Engineer: The target is a glycosyltransferase from Staphylococcus coagulans: MINAIFNPNMHVFINIGRYDYQKGHDKLIAAFEKVYLENPNVFLIMICPHGPLRSQTIQWVRESVARENIVILGGLTNPYALLKHCDAFVLSSNYEGLGLVVYESLAVGTDAITVNLKETTAYLDNQQAIVVDNNVEGIEQGMQLKISCTYKLNPFDFDVYDRKSVEEFESVFKS

The starting minibinder is: MSEKEELKKILRKLFKEGRDARRQFLKYVVKASEDENDEKPYKAAQIYRKLFEMFYELYEIVLKIFKKLIR

Predicted structure:
Amino acid sequence: MINAIFNPNMHVFINIGRYDYQKGHDKLIAAFEKVYLENPNVFLIMICPHGPLRSQTIQWVRESVARENIVILGGLTNPYALLKHCDAFVLSSNYEGLGLVVYESLAVGTDAITVNLKETTAYLDNQQAIVVDNNVEGIEQGMQLKISCTYKLNPFDFDVYDRKSVEEFESVFKS
Amino acid sequence: MSEKEELKKILRKLFKEGRDARRQFLKYVVKASEDENDEKPYKAAQIYRKLFEMFYELYEIVLKIFKKLIR
Repeated sequence: MINAIFNPNMHVFINIGRYDYQKGHDKLIAAFEKVYLENPNVFLIMICPHGPLRSQTIQWVRESVARENIVILGGLTNPYALLKHCDAFVLSSNYEGLGLVVYESLAVGTDAITVNLKETTAYLDNQQAIVVDNNVEGIEQGMQLKISCTYKLNPFDFDVYDRKSVEEFESVFKS
Repeated sequence: MSEKEELKKILRKLFKEGRDARRQFLKYVVKASEDENDEKPYKAAQIYRKLFEMFYELYEIVLKIFKKLIR
């Protein structure tokens, strides 16, 4: 089943996160619905191992017009192989500490669509990830941009990311 | 050594340990993505993720103290 959705005509989006208000799954699902209504050749994988909003999140998927193109997977032991095969990781979080999952996606070569959270996007330029407004419309626009194939991202370079973090650290002592 | 200089030393150590952990974390994320059937790289990634998060949290705590001291 998973291999059947990985074809040139299908755009596969993935989110990885707990069933929690923090992760903004309501915004994610609503944005995906809007994308699906314009282009049904889209699929959403949600890896949700646990969390307090499990029942509510399942219900949001069940109520969606796009429900046949959304799958919730439980606690995978190793999600990184699946992440690598998806077309884009989508971060819809209301807040993050580090947002490390964006960098996990970039490290395995999977494009990232992320809402604009200062801590998460601090070391990204606008050409390394699709950074969007933190609302349903922004997330939808990021997905549509990815589908359009007119968008080209710079590859993620860990050495550049690492060097920027050192520069910010050193700036702490210059004030 | 002054309190300011002690905090700088602690910040440098926490940053270095966090940076080293982050490098290992991303290295093992990539390795885990290459073979879903080999649990070792994934388990290593999870260990280094926790280590990085711990050093980041400690760094942020000490940084707040340092910024109050120098304002």

Where do they meet?

Analyst: Binder helix 1 runs from the target's F169 and F173, past acidic D162 and E104, to Y80. Helix 2 adds contacts with the target's T77 and N78 loop, L98 and V172. All structures and outcomes here are computed predictions about the interface, not measurements.

Engineer: What does the binder swap E34Q do?

Analyst: Predicted binding is about the same. Either side chain only grazes the target's K84. Binder Y42 loses its hydrogen bond to the target's T77 backbone, apparently at little cost. The starting design remains the current lead.

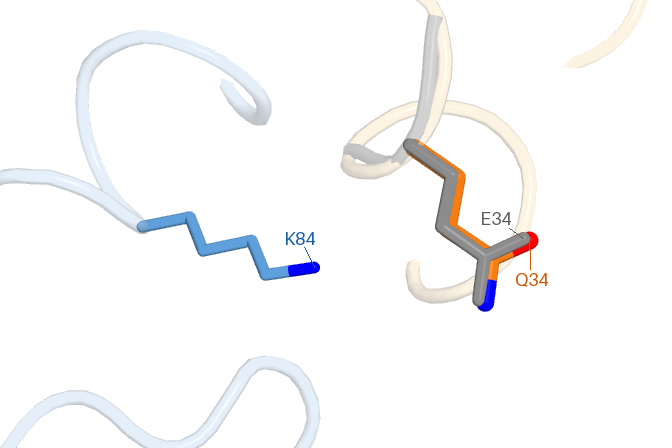
E34Q beside K84, with the old side chain gray, the new one orange and target residues blue. In every panel, a dashed line is a polar contact in that particular model; some don't hold up in repeat predictions, and the text doesn't count them.

Engineer: And R12K, R23L and F25R together?

Analyst: That variant is predicted to bind worse. K12 and L23 keep their aromatic neighbors but lose salt bridges to the target's E170 and D162, respectively. R25 trades packing against the target's L100 and E104 for a hydrogen bond to Y80 and a salt bridge to E104. No single swap can be blamed.

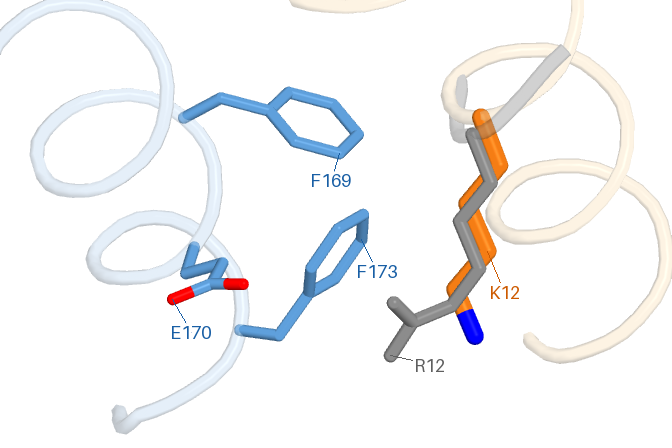
R12K with target residues F169, E170 and F173.

Engineer: What about A32H?

Analyst: It brings a large predicted loss. A32, in helix 1, rests against the target's Y80 and bonds to N78 through the backbone. Histidine forms hydrogen bonds with T77 and N78, but binder Y42 loses its bond to T77 and its packing against N78. The larger side chain probably crowds this corner.

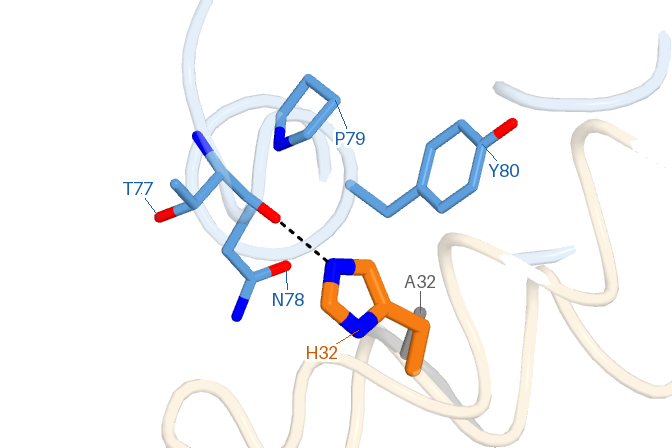
A32H with target residues T77 through Y80.

Engineer: How do R22L, V29K and Y42W fare?

Analyst: The modelled interface deteriorates sharply. In the current lead, R22 bonds to the target's D162 and S165, V29 lies against Y80 and E104, and Y42 covers T77 through Y80. The variant cannot be placed reliably, so its contacts offer no explanation.

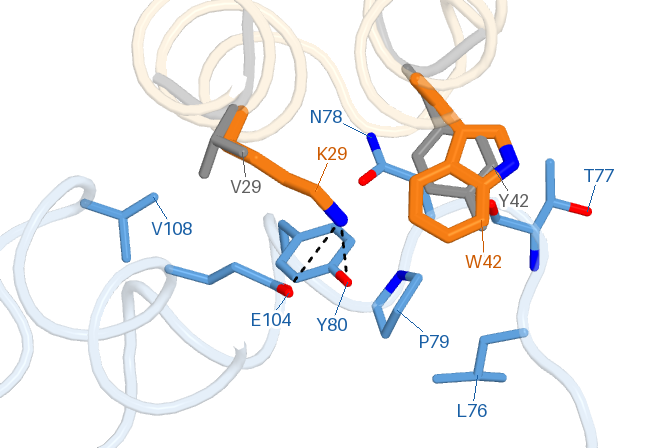
Y42W and V29K with target residues including T77, Y80 and E104.

Engineer: Take V29R, Y56F and Y59K.

Analyst: Expected affinity hardly moves. R29 keeps valine's packing and adds a hydrogen bond to the target's Y80 and a salt bridge to E104. F56 still meets L98, and K59 still meets F169. The added polar contacts bring no net benefit in this combination, so the current lead stays.

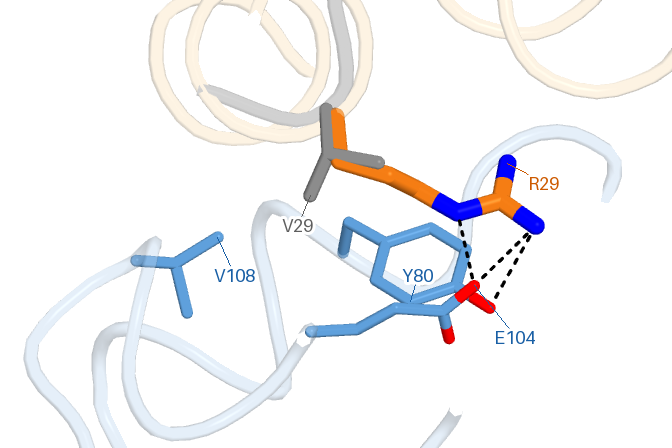
V29R with target residues Y80, E104 and V108.

Engineer: What happens with E39L?

Analyst: The modelled interface improves. E39, in helix 2, has no stable contact with the target, whereas leucine packs against T77. A nonpolar side chain plausibly suits threonine's methyl group better than a charged one. Binder L26 also picks up the target's Y103. This variant becomes the current lead.

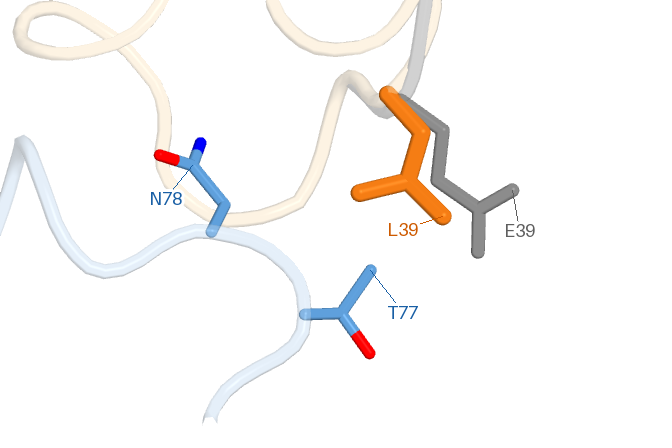
E39L with target residues T77 and N78.

Engineer: And A32M on that background?

Analyst: It is expected to be a much weaker binder. Methionine keeps the backbone bond to the target's N78 and adds packing there, while binder Y42 loses its hold on N78 and its bond to T77. Histidine causes the same losses, which suggests that size is the problem.

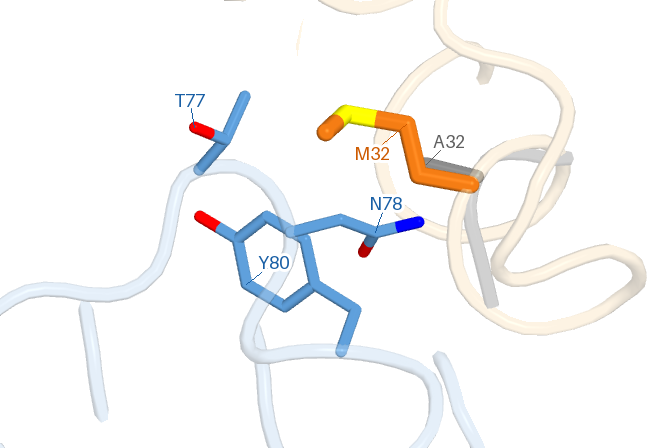
A32M with target residues T77, N78 and Y80.

Engineer: What does R23P do?

Analyst: It is expected to reduce affinity. In the current lead, R23 lies against the target's F158 and forms salt bridges with D159 and D162. Proline keeps none of that, and it may also distort helix 1, where binder R12 and R19 lose contacts too.

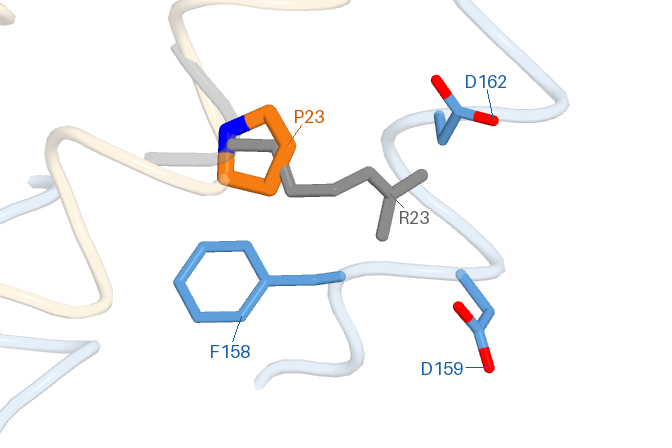
R23P with target residues F158, D159 and D162.

Engineer: How about L11Y, R12K and R19N?

Analyst: Together they give a predicted loss. Y11 meets the target's F169 instead of F173. K12 gives up arginine's aromatic packing and salt bridge, only brushing E170. N19 is too short and neutral to replace the salt bridge to D162. This stretch of helix 1 seems to loosen, though the individual effects are inseparable.

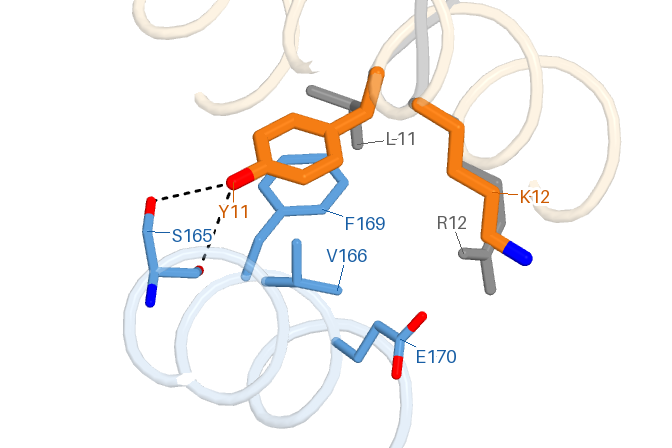
R12K and L11Y near target residues F169 and E170, with the old binder laid onto the new pose.

Engineer: And E36Q?

Analyst: The prediction is essentially unchanged. This binder loop position only skims the target's N78 and A81, charged or not. Binder R12 also loses its salt bridge to E170 without an evident penalty. The current lead stays.

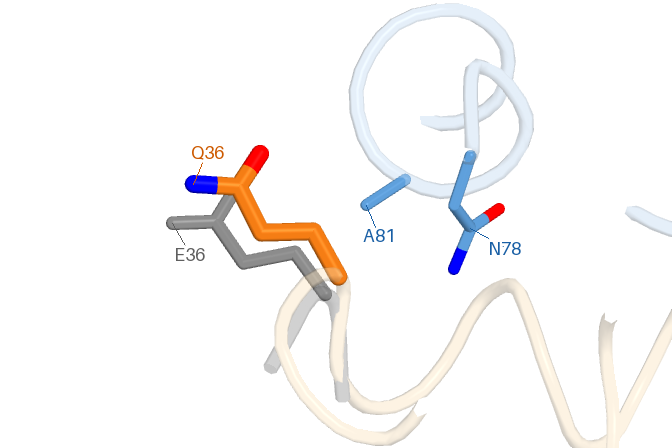
E36Q with target residues N78 and A81.

Engineer: What comes of E6R, R12Y and F25T?

Analyst: This variant is expected to be a stronger binder. Y12 gives up the salt bridge to the target's E170 but keeps F169 and F173, plausible partners for an aromatic ring. The smaller T25 keeps L100 and releases E104, which binder L26 now contacts. Position 6 makes no lasting target contact either way. The credit cannot be divided, and all three swaps enter the current lead.

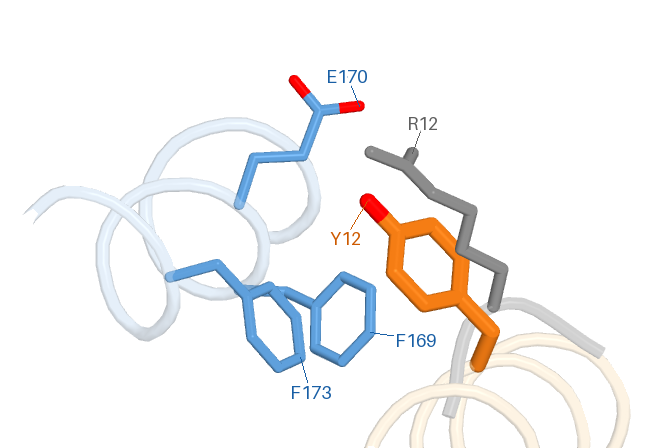
R12Y with target residues F169, E170 and F173.

Engineer: What about Y56L?

Analyst: It is predicted to bind about equally well. Tyrosine lies against the target's G97 and L98, while leucine retains only G97. The ring therefore looks dispensable, but the current lead keeps it.

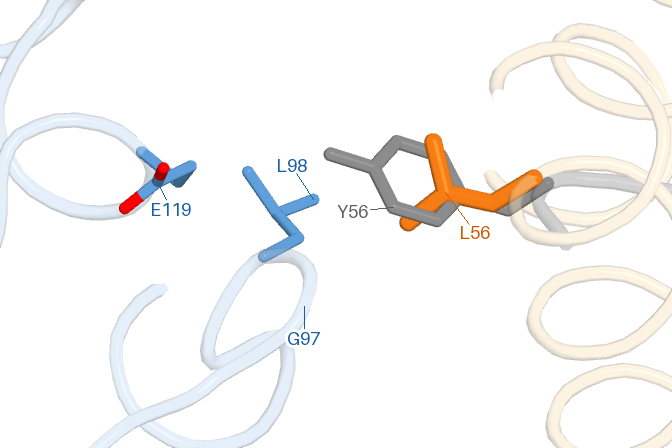
Y56L with target residues G97, L98 and E119.

Engineer: Consider R19D, R23Y and L63V.

Analyst: The modelled interface deteriorates. D19 puts a negative charge beside the target's D162, and Y23 keeps F158 but drops its own salt bridge to D162. Binder R22 also loses hydrogen bonds to Y161 and S165, while V63 still reaches V172. Charge mismatch is a likely contributor, though no variant isolates it.

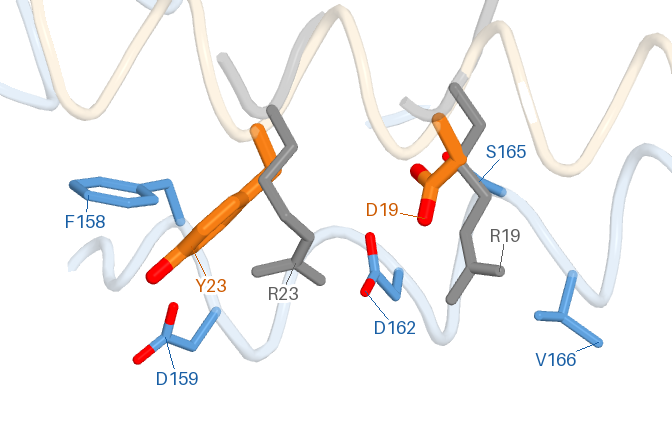
R23Y and R19D with target residues including F158, D159 and D162.

Engineer: And V30E, A32L and Y42H?

Analyst: That combination is predicted to bind far worse. E30 scarcely reaches the target's A107, where valine packs. L32 adds bulk against N78, and H42 keeps T77 but loses N78, P79 and Y80. This fits crowding at position 32, although the other swaps may contribute.

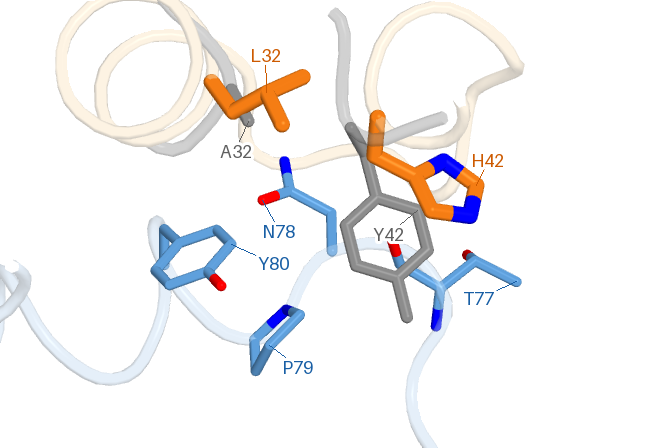
Y42H and A32L with target residues T77 through Y80.

Engineer: How do K8R, R22F and Y42F compare?

Analyst: There is no appreciable predicted gain or loss. R8 still meets the target's F173. F22 exchanges arginine's polar bonds for broader packing across L98, L100, Y103, F158 and Y161, which may compensate. F42 retains the packing from T77 through Y80 without the hydrogen bond, suggesting the ring matters more than the hydroxyl. The current lead stays.

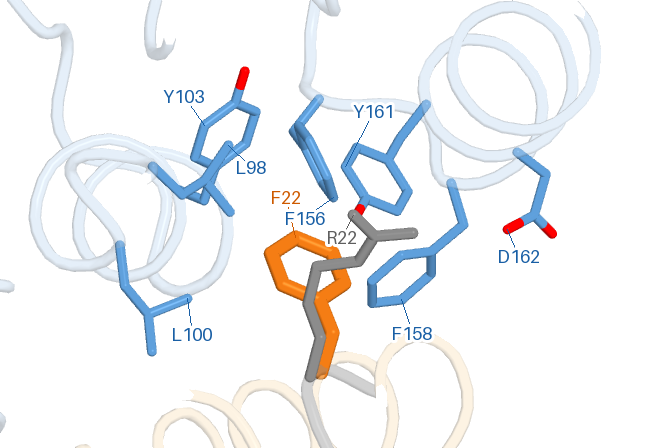
R22F with target residues including L98, L100, Y103, F158, Y161 and D162.

Engineer: What about L26R, A32E and Y42R?

Analyst: They are expected to reduce affinity sharply. The swaps put charges where L26 packs against the target's Y103, E104 and F158, and where A32 and Y42 meet Y80. No dependable binding arrangement emerges, so the cause remains uncertain.

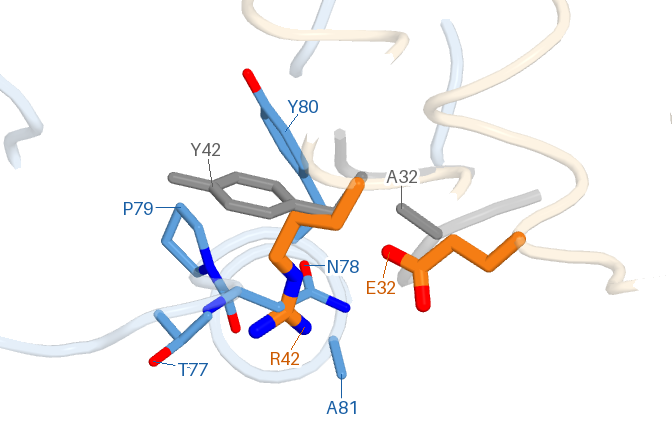
Y42R and A32E near target residues T77 through A81, with the variant laid onto the earlier design's pose.

Engineer: And S33A?

Analyst: Predicted affinity holds level. Alanine touches the target's Y80, K84 and V108 just as serine does, so the hydroxyl seems unnecessary. The current lead is unchanged.

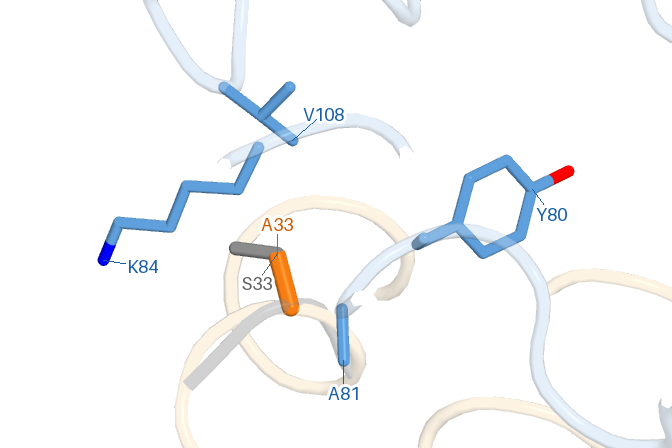
S33A with target residues Y80, A81, K84 and V108.

Engineer: Which design is best overall?

Analyst: The one carrying E6R, R12Y, F25T and E39L. It is predicted to bind better than the start, with a confidently modelled interface: MSEKERLKKILYKLFKEGRDARRQTLKYVVKASEDENDLKPYKAAQIYRKLFEMFYELYEIVLKIFKKLIR

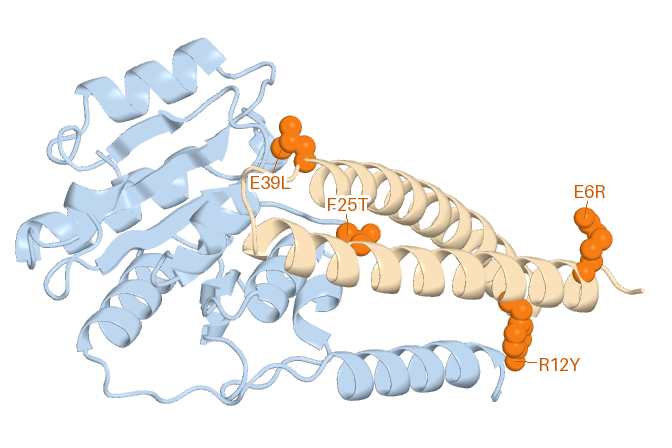
The final complex, with the target pale blue, the binder pale orange and side chains that differ from the start as orange spheres.

Engineer: So what does this target want from a binder?

Analyst: Around the target's T77 through Y80, the predictions favor small alanine at binder position 32, leucine at 39, and tyrosine or phenylalanine at 42. Near the target's D162, they favor arginines at 19 and 23, while 22 appears to accept either arginine or phenylalanine.

Binder L11, Y12, F15 and F66 supply nonpolar contact with the target's F169 and F173 patch, and L26 and F52 pack in the middle of the site. Some of these are never varied, so their importance is inferred from contacts alone. Binder positions 33, 34, 36 and 56 tolerate the swaps tried.

The predictions argue against bulk at 32, proline at 23 and, less directly, negative charge facing the target's D162. They do not favor extra hydrogen bonds that come at the expense of a neighbor's packing.